# Substitutions in a minibinder against a Saprospiraceae cohesin domain-containing protein

The target is a cohesin domain-containing protein from a Saprospiraceae bacterium.

Target sequence: MRGFLFFLCLSGLLLACQNSAPASEQGAETGVTTANQPPQNPNQELRIVLGDQTVQNGQQVCVEVEVHQFQQIMSMQYTLHWDPAVLRFDEVKGMNLKDLSANNFGTNAADQGRLTFSWFDQALKSISLPDGSKIYQVCFTAVGQSGSQSPLYIDGNPVVIEISNAAGEVIGFAARRARVSIP

Starting minibinder: MDKKEKLLELLRFFFRYPYDKEFRELIQKEIQEFFEDGDDDDIDLEDDVEFLQKLQNLMLNFYDTLPVEEE

Backbone model:
Amino acid sequence: MRGFLFFLCLSGLLLACQNSAPASEQGAETGVTTANQPPQNPNQELRIVLGDQTVQNGQQVCVEVEVHQFQQIMSMQYTLHWDPAVLRFDEVKGMNLKDLSANNFGTNAADQGRLTFSWFDQALKSISLPDGSKIYQVCFTAVGQSGSQSPLYIDGNPVVIEISNAAGEVIGFAARRARVSIP
Amino acid sequence: MDKKEKLLELLRFFFRYPYDKEFRELIQKEIQEFFEDGDDDDIDLEDDVEFLQKLQNLMLNFYDTLPVEEE
Repeated sequence: MRGFLFFLCLSGLLLACQNSAPASEQGAETGVTTANQPPQNPNQELRIVLGDQTVQNGQQVCVEVEVHQFQQIMSMQYTLHWDPAVLRFDEVKGMNLKDLSANNFGTNAADQGRLTFSWFDQALKSISLPDGSKIYQVCFTAVGQSGSQSPLYIDGNPVVIEISNAAGEVIGFAARRARVSIP
Repeated sequence: MDKKEKLLELLRFFFRYPYDKEFRELIQKEIQEFFEDGDDDDIDLEDDVEFLQKLQNLMLNFYDTLPVEEE
């Protein structure tokens, strides 16, 4: 009971101090998505690049999730979106990050163009990766007609964007969206 | 190490940003039960990681099952 009462006061205070921003991530002028709130450490930023793809109707395409400035990362979470009229979700694969598996993704609304994500280093030591490392890929079947296109992008709705480092600080985040085109 | 202080240090990795009140109440219940079931001086790293995994799974399951909002 002691920790519950103390934690409630701390959580209530922190949430009240941070209760000023909406959960949704706003897109940047260049298709770059940033976190919902200012980071605790603005000198560090995780960057994700999602690459443009072209795919024929009826064929599969996979978009790699490429990370930059992945330095001493302890945890990360966010939400991925696409247009389900254009792309049908098939699977996540190519996991290439310690403790990352399909269990880190929520697929309950994948038929509606939403994939939720949450991960942490279970050794609680943090992970560093070289720039350009590809940590997983998201695979789709192209179901849209010729000439259609879909974004693949990250925001905080409903799993808010939150990235933490080895020091327990919430850091900055920027993600470049992909455009997946069916010619 | 004080169980409360260690848990608060660990929780800062997951719950800095605002969450829905319903989810916050859910995790507060789990945190209360975690402290009530254990000795204050009997927390080890393996138990802490299992608890963090439970909280991560609760967060993911809660939000992953929400309806997709219409524009």

All structures here are computed models, and every binding outcome is a prediction, not a measurement.

## K3->D

Binder K3, in helix 1, has no persistent target contact. The substitution is predicted to be advantageous, and this candidate becomes the incumbent. D3 lies against target L124, and in a shifted pose binder K6 reaches target M74 and the L124 backbone. Aspartate suits a helix's first turn, so it may help by steadying this end.

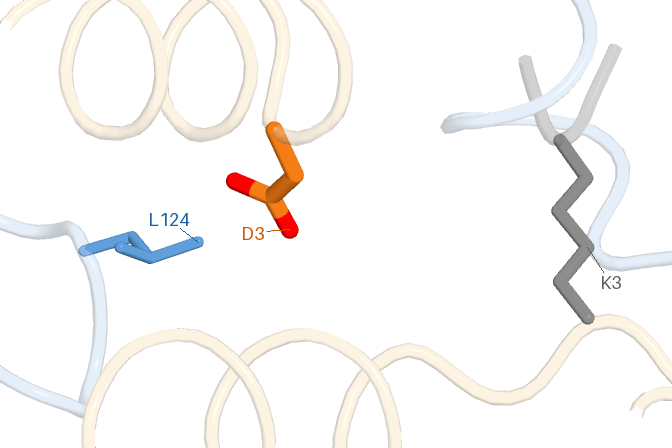
K3->D near target L124, with the old binder overlaid on the new pose: old side chain gray, new one orange, target residues blue. Throughout, dashed lines are the polar contacts of just the one model drawn; the text goes by what most predictions agree on, which may be fewer bonds.

## Y63->F, D64->S and E71->M

In helix 3, binder Y63 touches target P158 and R114, while D64 hydrogen-bonds to T116 and the T107 and N108 backbone. The binder's terminal E71 is free. The candidate scores far below the incumbent. F63 keeps P158, and S64 trades the backbone bonds for others to target G106 and A109. Disturbing this polar network may contribute.

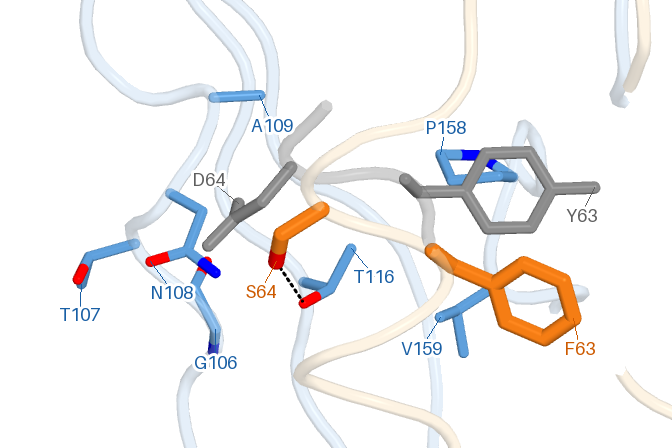
D64->S and Y63->F with target G106 to A109, T116, P158 and V159.

## D39->V, V49->E and F51->Y

Binder loop residue D39 grazes target M1; in helix 3, V49 rests on target F120 and Q122, and F51 on L5. The combination is predicted to be strongly deleterious. No reliable pose emerges, though a charge beside target F120 is one plausible liability.

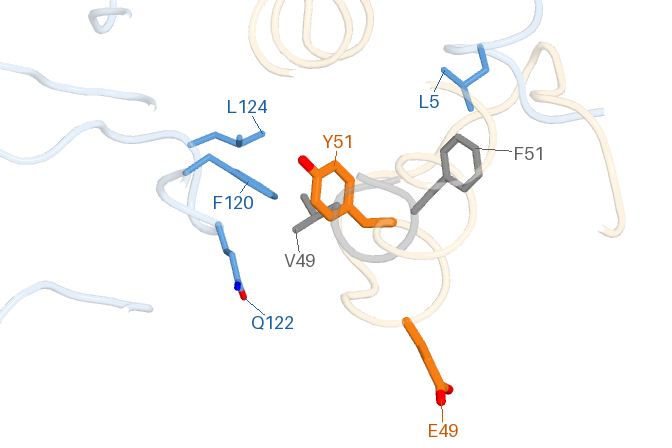
V49->E and F51->Y overlaid on the earlier pose, with target L5, F120, Q122 and L124.

## F13->N

Binder F13, in helix 1, lies across target Q77, V160 and E162. Asparagine here is predicted to be damaging. It hydrogen-bonds to the target's G168 backbone, but the ring's packing disappears, as does binder R16's salt bridge to target E162. In this background, the new bond apparently cannot repay those losses.

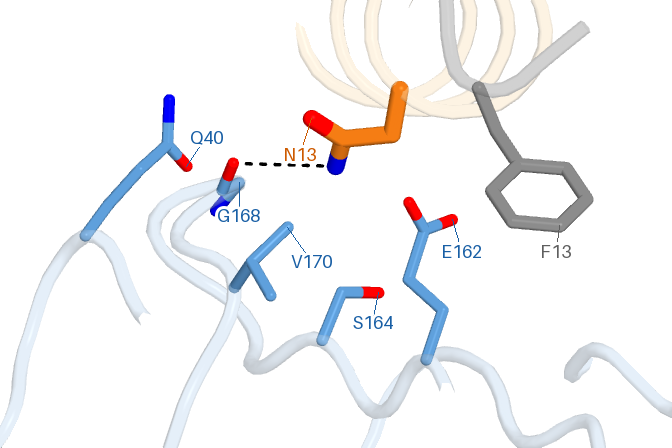
F13->N with target E162, S164 and G168, the old binder overlaid on the new pose.

## K4->A, Q28->M and Q56->Y

Binder K4 touches target F4, Q28 in helix 2 brushes C17 and Q18, and Q56 in helix 3 hydrogen-bonds to S118. This candidate falls far below the incumbent. Its placement is uncertain; tyrosine could be too bulky against the target strand.

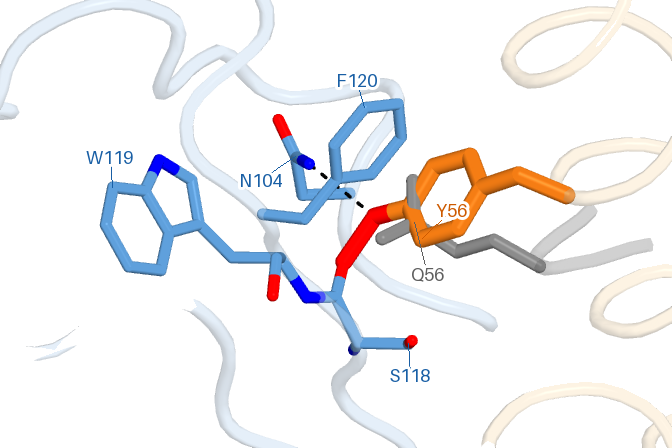
Q56->Y with target N104, S118, W119 and F120.

## I31->M, Q56->I and D64->F

Binder I31, in helix 2, only skims target L14, whereas Q56 bonds to S118 and D64 to T107, N108 and T116. The predicted effect is severely damaging. The model cannot place the binder convincingly, perhaps because neither isoleucine nor phenylalanine can supply those side-chain hydrogen bonds.

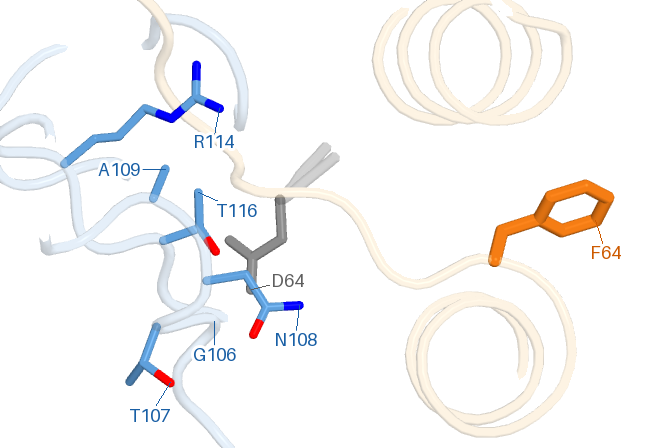
D64->F overlaid on the earlier pose, with target G106 to A109, R114 and T116.

## K6->N, F35->Y and V49->L

Binder K6 contacts target M74 and L124, F35 in helix 2 meets M1, L5, F6 and C9, and V49 sits on F120 and Q122. The candidate scores far below the incumbent. The pose moves, with Y35 bonding to the target's N-terminal backbone and L49 shifting to L124. Leaving F120 may be costly, but no substitution is isolated.

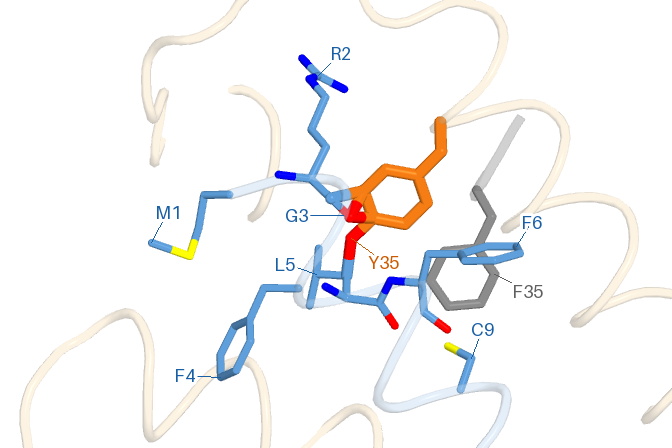
F35->Y with target M1 to F6 and C9.

## R16->Y, D39->E and L60->F

Binder R16 forms a salt bridge with target E162, D39 grazes M1, and L60 in helix 3 nestles among N104, T116, F117 and S118. Together the substitutions are predicted to be highly deleterious. No dependable pose results. Tyrosine cannot keep the charge pair, and phenylalanine may overfill leucine's site.

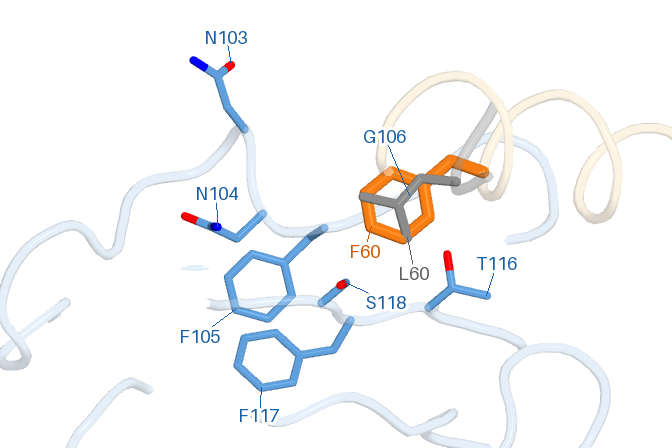
L60->F with target N103 to G106 and T116 to S118.

## F13->N, Q53->K and Y63->F

Binder F13 covers target Q77, V160 and E162, Q53 in helix 3 touches F120 and hydrogen-bonds to Q122, and Y63 meets P158 and R114. The incumbent scores far above this candidate. With the binding mode unresolved, contacts offer no explanation, although F13->N is already unfavorable alone.

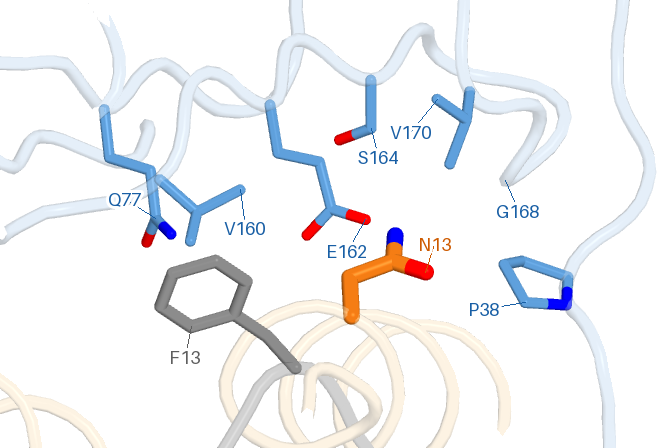
F13->N with target Q77, V160, E162, S164 and G168.

## E71->M

Binder E71 ends the chain without a lasting target contact. Methionine is predicted to be deleterious. It reaches target P84, while binder D3, L10 and F13 lose contacts with target L124, F120 and V160, respectively. Why the tail should affect these distant sites is unclear.

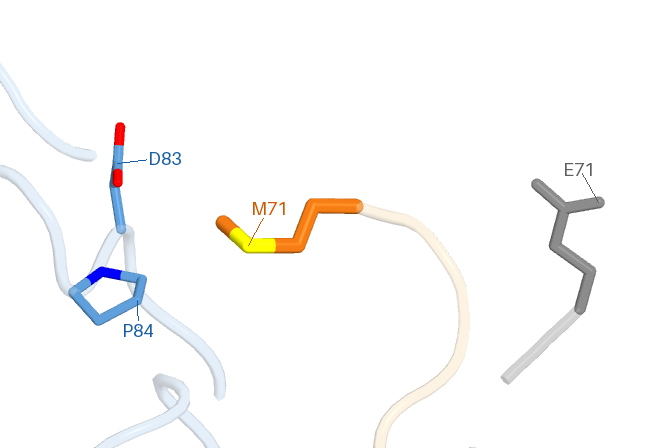
E71->M near target D83 and P84, the old binder overlaid on the new pose.

## E9->G, I31->L and Q56->M

Binder E9, in helix 1, touches target G168, I31 skims L14, and Q56 bonds to S118. This set is predicted to be very damaging. In the shifted pose G9 loses contact, L31 meets target L10, and M56 lies on S118 and F120 without the hydrogen bond. Glycine may also loosen helix 1.

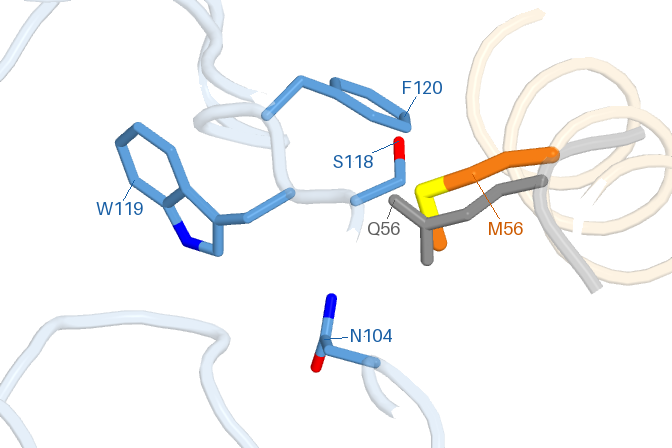
Q56->M with target N104, S118, W119 and F120.

## M59->L

Binder M59, in helix 3, leans on target V159. Leucine scores far below methionine. It still touches V159, and binder F13 loses target V160. That hardly explains so large a drop; perhaps the branched side chain fits less well than a flexible one.

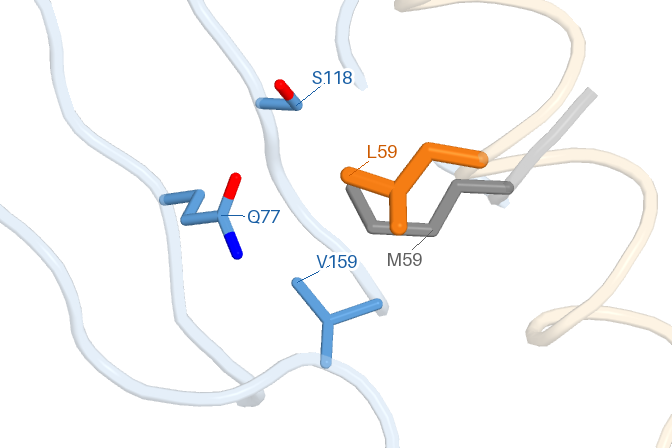
M59->L with target Q77, S118 and V159.

## K4->A, L60->Q and Y63->F

Binder K4 touches target F4, L60 fills the site by T116 and F117, and Y63 rests on P158. The prediction is strongly deleterious. The candidate finds no credible pose, possibly because burying a polar amide in leucine's place is costly.

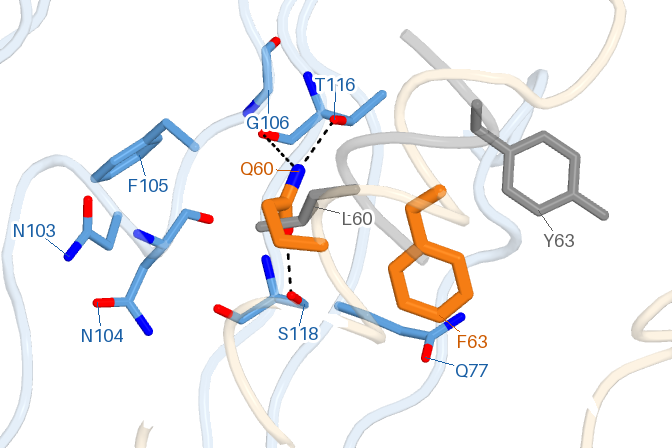
L60->Q and Y63->F with target Q77, N103 to G106, T116 and S118.

## Q56->N

Binder Q56 both presses against target S118 and hydrogen-bonds to it. Shortening it is predicted to be severely damaging. N56 keeps the bond but loses the packing, and binder Y17 loses its bond to target E162. Considering all the replacements here, glutamine's reach and polarity may both matter.

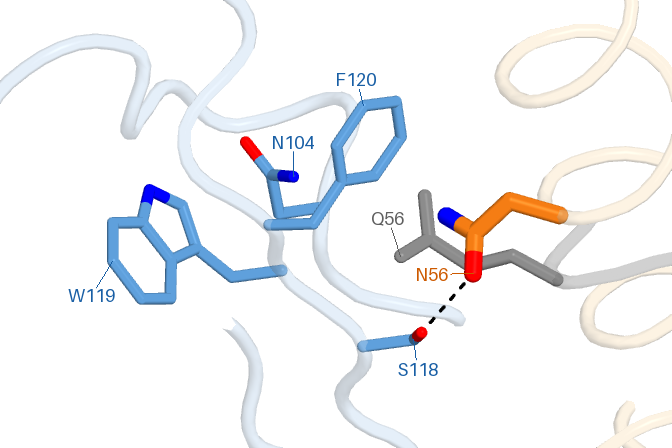
Q56->N with target N104, S118, W119 and F120.

## F13->N, Y17->R and E71->M

Binder F13 lies on target Q77, V160 and E162; Y17, in the following loop, touches V160 and hydrogen-bonds to E162; E71 is free. The combination is predicted to be beneficial and becomes the incumbent.

The pose shifts. R17 rests on target V160, hydrogen-bonds to Q77 and forms a salt bridge with E162, which binder R16 relinquishes. N13 bonds to the target's G168 backbone, and M71 stays free. Since F13->N and E71->M are each unfavorable alone, arginine plausibly helps by occupying the surface F13 vacates, but Y17->R is never tested separately.

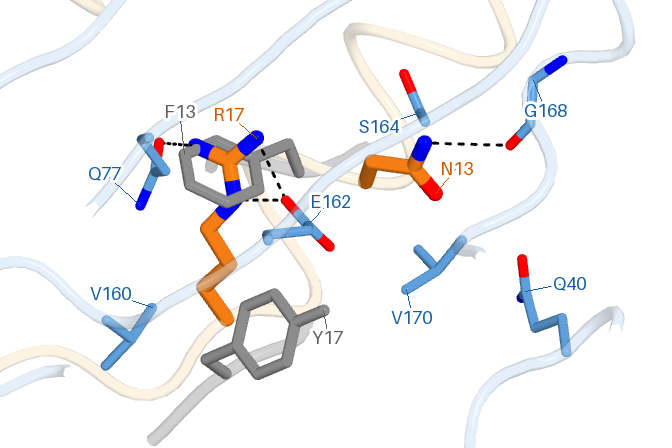
Y17->R and F13->N with target Q77, V160, E162 and G168, the old binder overlaid on the new pose.

## D64->S

Binder D64 hydrogen-bonds to target T107, N108, R114 and T116. Serine scores below the new incumbent. It stays against target G106 and N108 and gains a backbone bond to A109, but loses aspartate's bonds. A short hydroxyl probably cannot organize this loop as a carboxylate does.

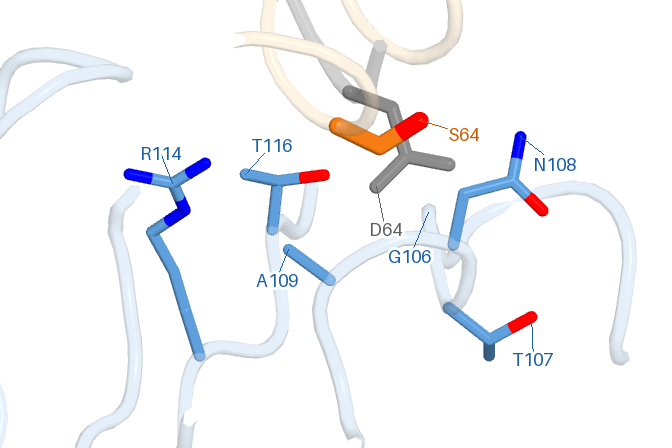
D64->S with target G106 to A109, R114 and T116.

## The resulting design

The best design carries K3->D, F13->N, Y17->R and E71->M. It scores far above the start, with a confidently modelled interface.

Final sequence: MDDKEKLLELLRNFFRRPYDKEFRELIQKEIQEFFEDGDDDDIDLEDDVEFLQKLQNLMLNFYDTLPVEEM

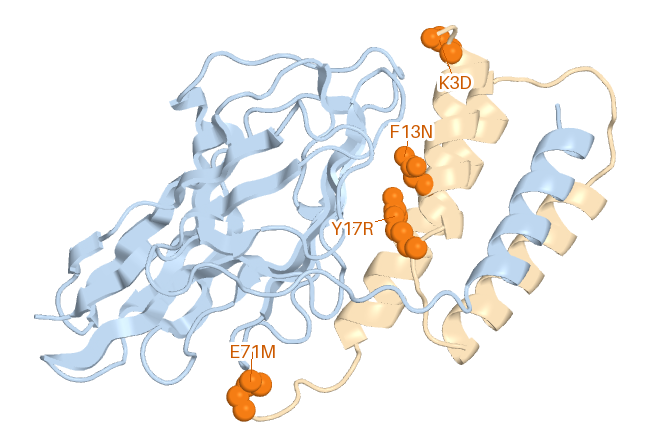
The whole final complex, target pale blue and binder pale orange, with side chains that differ from the start as orange spheres.

## What this target wants

The predictions favor keeping binder helix 3 intact along the target's T116 to F120 strand and neighboring loops. Single substitutions support glutamine at 56, methionine at 59 against target V159, and aspartate at 64 for the loop around N108. Binder V49 and Q53 near target F120 and Q122, L60 by F117, and Y63 on P158 also look worth keeping, although they change only in combinations.

Elsewhere, the models favor aspartate at binder position 3, which ends up paired with target K125, and arginine at 17 facing target Q77 and E162, alongside N13 bonding to the G168 backbone. Binder F15, I31 and F35 provide nonpolar cover for the target's N-terminal helix.

The predictions argue against shortening binder Q56 or D64, branching at 59, and introducing N13 or M71 alone. More tentatively, they discourage charge at 49 and bulky or polar replacements at 60. Even conservative substitutions in helix 3 can carry a large predicted cost.